Student: The target is a bacterial DUF2200 family protein, or possibly one domain of it: MDRNGRIYDTAFADVYPLYVAKAERKGHTRAEVDTVITWLTGYDDARLADHLAARTSFRDFFAAAELNPRASLVTGVICGVRIEELDDELMQQIRRLDKLVDEVARGRAMSKVLREG

The starting binder is this nanobody: EVQLVESGGGLVQPGGSLTLSCAASGFTFSDYTMAWYRQAPGKKRELVAYITPSGTTIYMKSVKGRFTISRDNAKNSVYLQMNSLRAEDTAVYYCAAVKDIYSSWYWGQGTLVTVSS

This is the structural model for those sequences.
């Protein structure tokens, strides 16, 4: 039942270790996952840790974020959907995070993952 | 059939130690992120610790430095060593397993830990 936005009420902390595991499966690190999370959300490491400890929902996690101005450059297909065609802003942000973690796992250079050039 | 069976709960005095065990069956254990969660009366279920397939550990602030999660892939088991126990650690402790982002979680039935003088 997750495709209809039920992820919105899921604690970010329940999914975060799966992002880490996905990256690690391909020889990448927790630090790289944290880099893309903090890049996207504007959080520093301490604020990210606070959200994990508080079990902040995805909805509230992204509501409190100060999204990176370059977040709109995170486009393309992830999980069978094209990010830029999504109507729901919250789902779009969640899929942008999914895409960034996927790019880390695939070994894309961090400068390209962070849309630096 | 997936099974997660916790053991090792009990009554312990403040400052004491306890080791929880979780025996898993019905899935490829080494591919799964394993976790301990806990739920105290009147509180929501909270993360205690995760351990990824590669062995990276993630702890919530309230237990970091006191609790240690570990896994033994040969025995299909995950453990939680709990030291310096406090009354606030009283809860039902649940073993959990999950493979991928958006996958269903498997949960054990829980084991009660009571910290009381």

How does it sit?

Tutor: All structures and changes in binding here come from computation, not experiment. Numbering runs sequentially along each chain, without an antibody scheme. The binder lies against a mostly helical surface. Its T33 and V98 rest on target L18, and its Y50 on target P17, while its T52, S54 and T56 hydrogen-bond to target E24. In CDR3, D100 pairs with target R25, I101 covers target V15, L18 and Y19, and Y102 reaches target I7, R95 and D98.

Student: The first binder change is S54K, in CDR2. What comes of replacing a serine that hydrogen-bonds to target E24?

Tutor: The predicted effect is positive, and K54 is kept. Lysine lies against E24 without that bond; its positive charge probably suits the acidic neighbour.

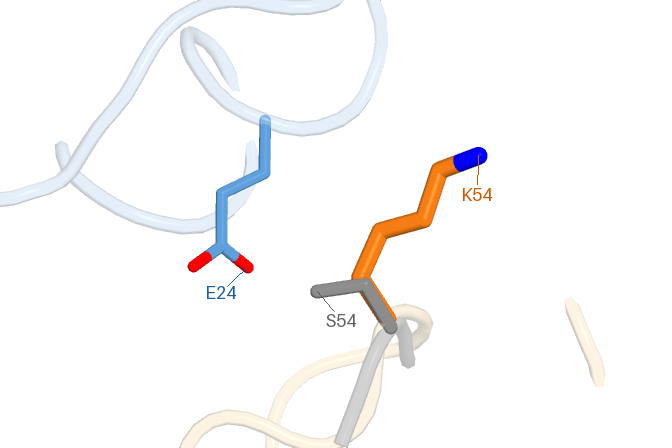
S54K beside target E24, with the old side chain gray, the new one orange and target residues blue. Only one of the repeated predictions is pictured each time, with dashes for its possible hydrogen bonds; some don't hold up in repeat predictions, and the text doesn't count them.

Student: What about V98A in CDR3, where valine rests on target L18?

Tutor: The modelled interface improves, so A98 joins K54. Alanine still touches L18, while binder Y50, I101 and Y102 gain contacts with target Y16, K22 and V15, respectively. The salt bridge to target R25 and hydrogen bond to target R95 disappear. A smaller side chain may let the loops settle more snugly.

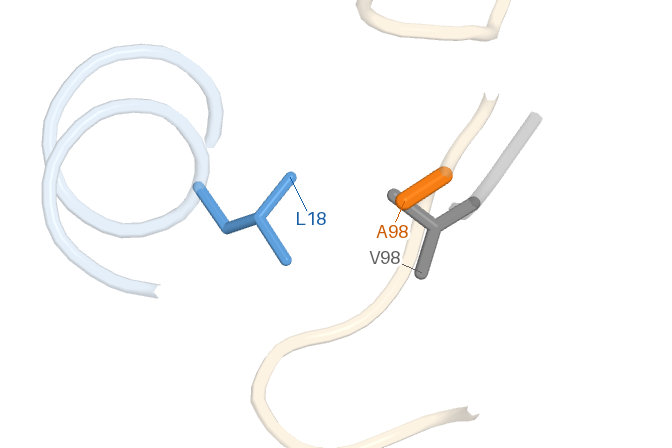
V98A with target L18.

Student: Binder T57 only grazes target R30. How does T57W fare?

Tutor: This mutant is expected to be a weaker binder than the best design so far. Tryptophan also only grazes R30, and the contacts don't explain the loss.

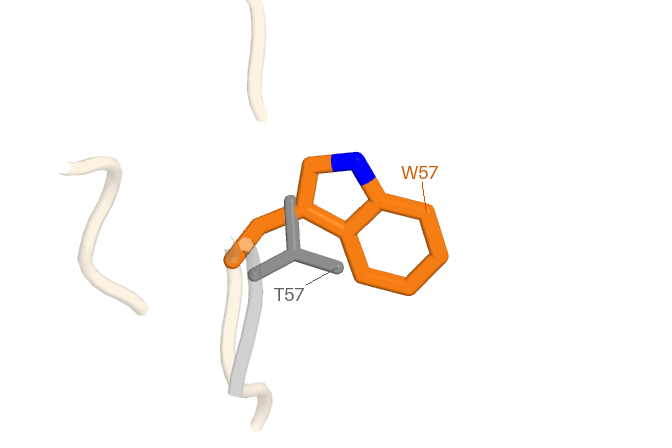
T57W, with no target residue near enough to draw.

Student: And K54G with Y102Q? The lysine lies against target E24; the tyrosine touches target I7 and V15 and hydrogen-bonds to target Y19 and D98.

Tutor: The modelled interface deteriorates sharply. Glycine hardly reaches E24, and glutamine only brushes target R95 and D98. Losing the ring's packing and polar bonds may be costly, but this pair can't apportion the blame.

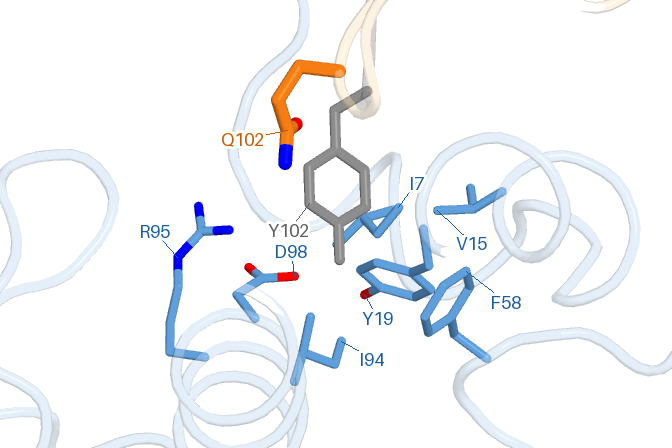
Y102Q among target I7, V15, Y19, F58, R95 and D98.

Student: Suppose I58N comes with I101Q. Binder I58 touches target R30, and I101 touches target L18, Y19 and K22.

Tutor: The predicted effect is strongly negative. Asparagine scarcely meets R30, glutamine retains only Y19, and binder Y102 leaves target I7 and V15. Lost hydrophobic packing is a plausible cause, though neither change is isolated.

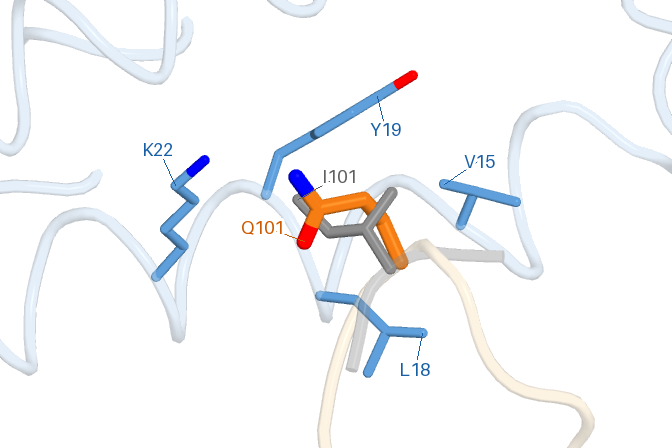
I101Q with target V15, L18, Y19 and K22.

Student: K99E reverses the charge of a residue that skims target L18 and R25. What follows?

Tutor: A weaker binder is expected. Glutamate forms no salt bridge with R25, binder I101 loses target K22, and Y102 loses target I7 and V15 while meeting target C79. The change seems to unsettle the neighbouring loop residues.

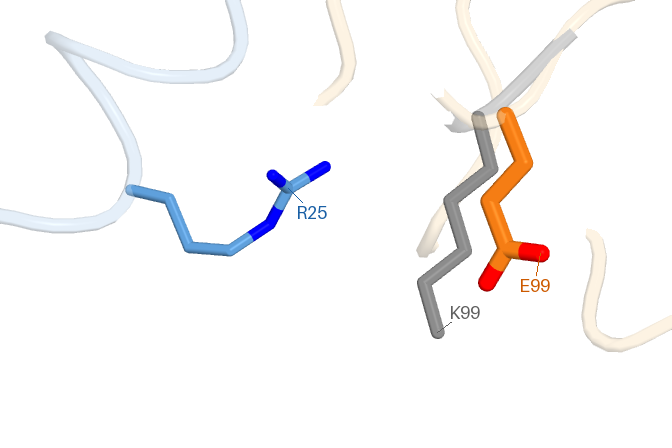
K99E near target R25.

Student: How about D100E with I101P? The aspartate just brushes target L18, while the isoleucine covers target L18, Y19 and K22.

Tutor: The modelled interface improves, and both changes carry forward. Glutamate makes a salt bridge with target R25, and proline still covers L18 and Y19. Longer reach, a stiffer loop or both could be responsible.

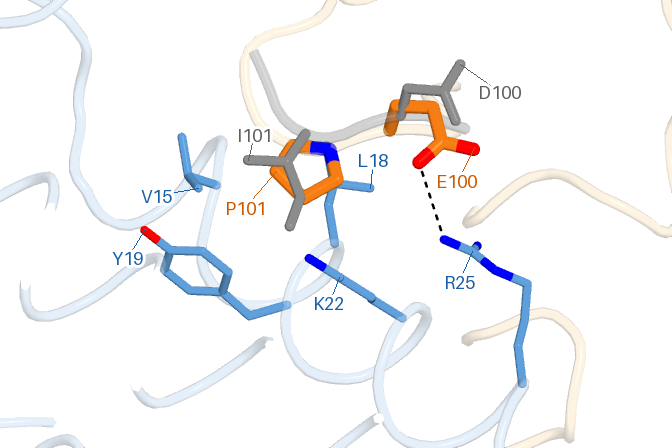
D100E and I101P with target V15, L18, Y19, K22 and R25.

Student: Binder T52 sits against target A21 and hydrogen-bonds to target E24. What does T52Y do?

Tutor: It has a large negative predicted effect. The mutant can't be placed reliably on the target, so its contacts are unknown. The ring is probably too bulky for a position so close to the helix.

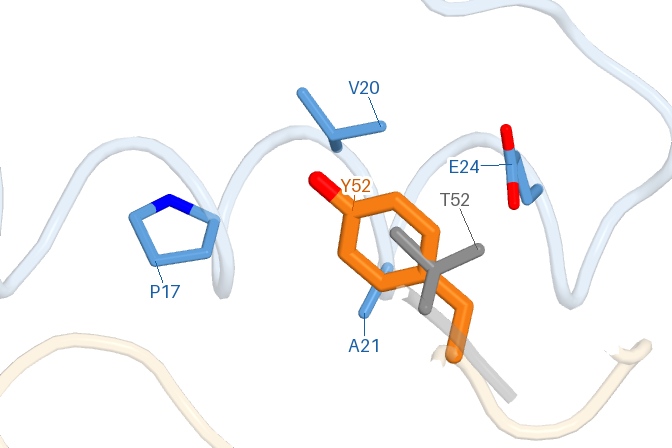
T52Y with target P17, V20, A21 and E24.

Student: And K99Q with P101M? The lysine skims target L18 and R25, and the proline rests on target L18 and Y19.

Tutor: The modelled interface deteriorates. Glutamine hardly meets L18, and although methionine adds target V15, binder E100 loses its salt bridge. Binder W105 and T52 also lose packing against target L18 and E24, respectively. Those losses may outweigh the gain, with either change the possible cause.

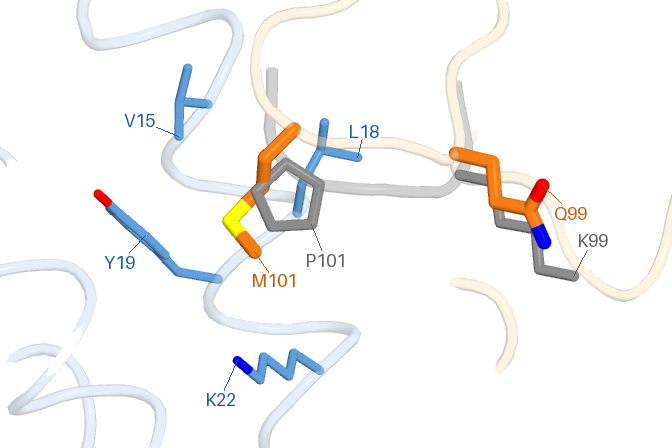
K99Q and P101M with target V15, L18, Y19 and K22.

Student: What of Y50M, where tyrosine lies on target P17?

Tutor: This mutant is expected to be a weaker binder. Methionine still touches P17, so the contacts give no clear reason. Perhaps a flat aromatic ring fits proline better than a flexible chain does.

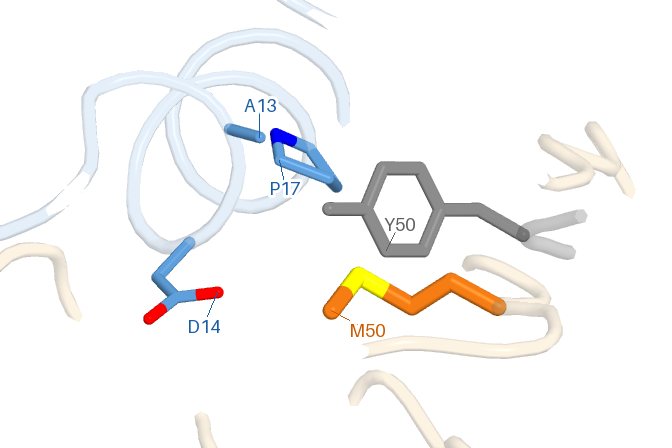
Y50M with target A13, D14 and P17.

Student: Binder S103 makes glancing contact with target L18. How does S103T compare?

Tutor: The predicted effect is about neutral, and serine stays. Threonine has no consistent target contact, suggesting that this position contributes little.

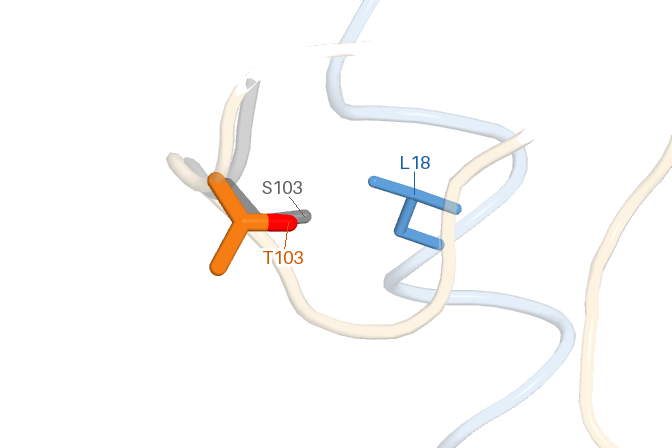
S103T near target L18.

Student: What happens with I58Y and A98W together? The isoleucine now touches target Y16 and R30, and the alanine touches target L18.

Tutor: A much weaker binder is expected, and no dependable binding arrangement emerges. Crowding at position 98 would fit the earlier benefit of shrinking it, but the tyrosine could contribute too.

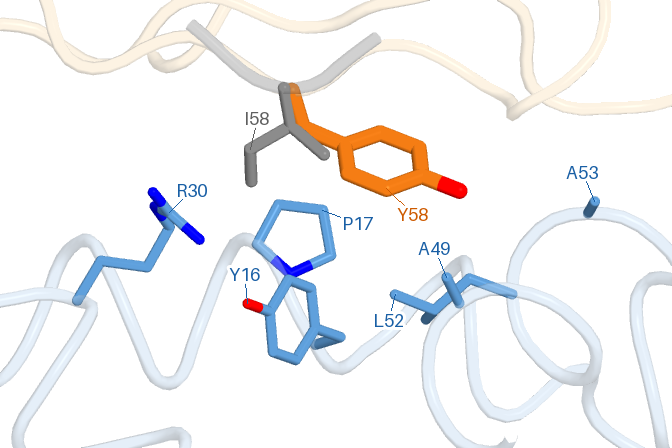
I58Y among target Y16, P17, R30, A49, L52 and A53.

Student: Binder Y102 lies against target V15 and F58 and hydrogen-bonds to target Y19 and D98. What about Y102D alone?

Tutor: The modelled interface deteriorates severely. Aspartate only grazes target M1, and binder P101 and W105 both come off target L18. The change removes a ring and introduces negative charge near D98, which probably dislodges the loop. This mutant isolates the tyrosine's importance.

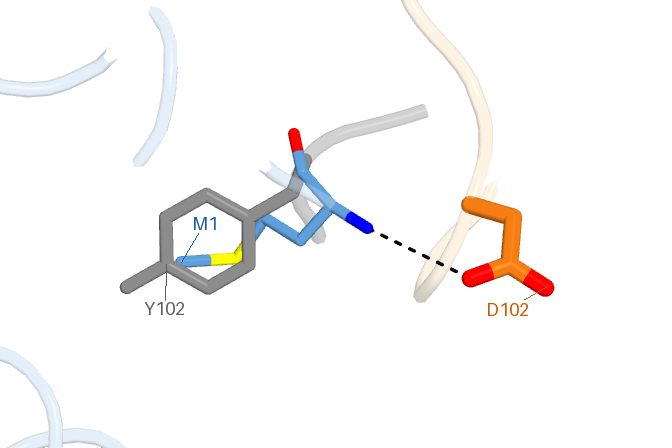
Y102D with target M1, the old binder overlaid on the new pose.

Student: And I58Q with W105Q? The isoleucine touches target Y16 and R30. The tryptophan covers target D14, P17 and L18 and hydrogen-bonds to the D14 backbone.

Tutor: The predicted effect is negative. Binder Q58 retains only R30, and Q105 keeps the hydrogen bond without the packing. Reduced surface contact is a likely reason, though the two changes can't be separated.

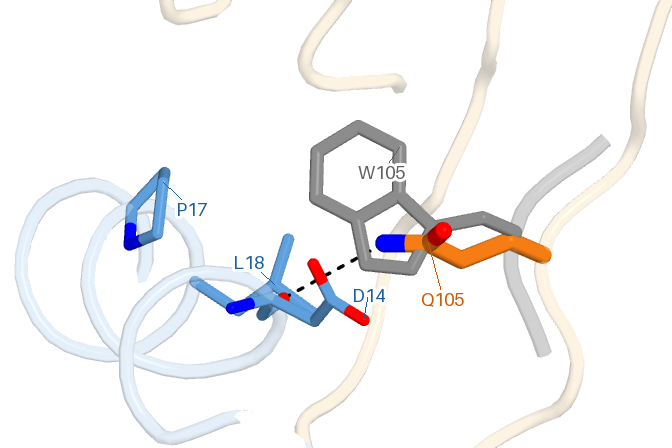
W105Q with target D14, P17 and L18.

Student: What if I58W replaces that same isoleucine beside target Y16 and R30?

Tutor: The modelled interface is about as good as before, so the change isn't kept. Tryptophan meets target L52 and A53 instead, and binder W105 loses target P17. The gains and losses appear to cancel.

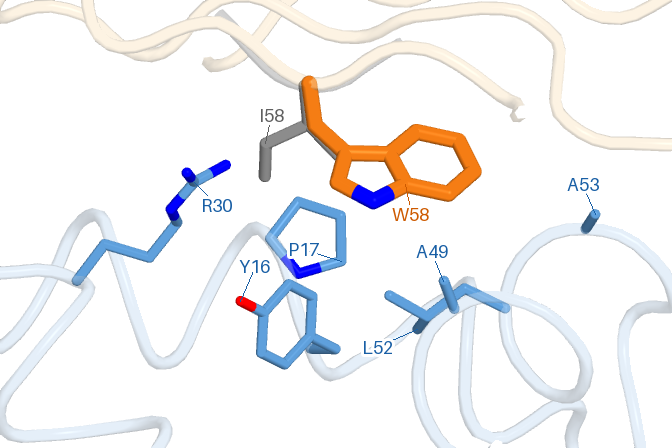
I58W among target Y16, P17, R30, A49, L52 and A53.

Student: In CDR1, T33 rests on target L18. What does T33V bring?

Tutor: Predicted binding is essentially unchanged, and the best design so far keeps threonine. The similarly sized valine touches target P17 as well as L18, apparently to little benefit.

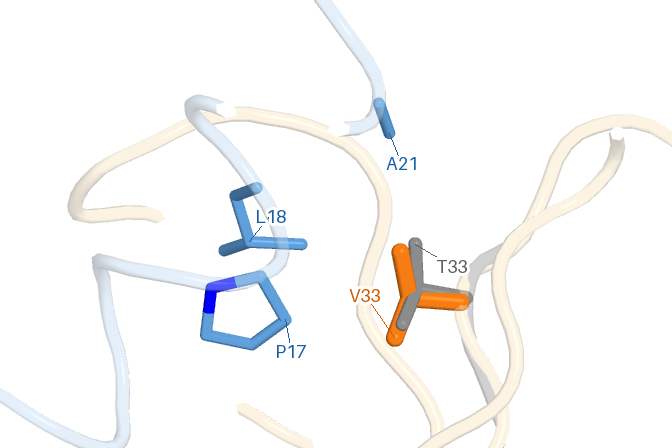
T33V with target P17, L18 and A21.

Student: And T33V combined with I58D, replacing the threonine on target L18 and the isoleucine on target Y16 and R30?

Tutor: This mutant is expected to be a stronger binder, and both changes are kept. Valine again touches target P17 and L18. Aspartate forms a salt bridge with R30, to which binder Y50 now hydrogen-bonds, although binder W105 loses some packing. Since T33V alone is neutral, the new charge pair probably drives the gain, though it may depend on the valine.

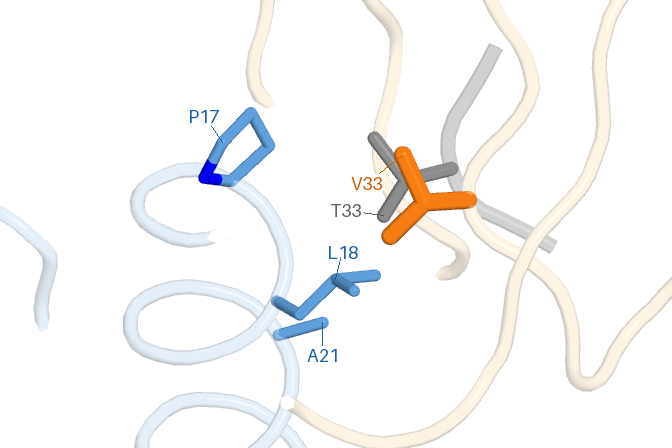
T33V in the paired mutant, with target P17, L18 and A21.

Student: Which design comes out best overall?

Tutor: That one, carrying T33V, S54K, I58D, V98A, D100E and I101P: EVQLVESGGGLVQPGGSLTLSCAASGFTFSDYVMAWYRQAPGKKRELVAYITPKGTTDYMKSVKGRFTISRDNAKNSVYLQMNSLRAEDTAVYYCAAAKEPYSSWYWGQGTLVTVSS

It is expected to be a far stronger binder than the starting design, and its interface is modelled with confidence.

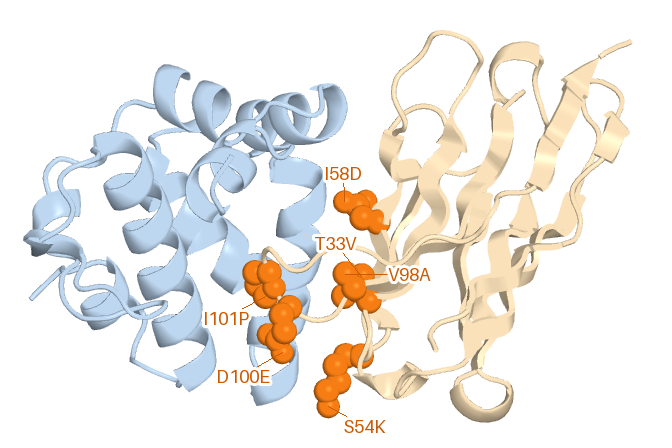
The final complex, with the target pale blue, the binder pale orange and side chains that differ from the start as orange spheres.

Student: So what does this target want from a binder?

Tutor: The predictions favor close hydrophobic cover over target P17, L18 and Y19, supplied by compact binder residues at 33, 98 and 101 and the rings of Y50 and W105. Binder Y102 appears to be an anchor, combining aromatic packing with hydrogen bonds to target Y19 and D98.

Around that core, they favor complementary charges: binder D58 for target R30, E100 for target R25, and K54 near target E24, which also takes hydrogen bonds from the binder's small T52 and T56.

They argue against bulk at binder 52 and probably 98, tryptophan at 57, methionine at 50, glutamate at 99 and, especially, a short acid in place of Y102. Mutants that trade hydrophobic contacts for polar amides also fare poorly, though those changes all come in pairs.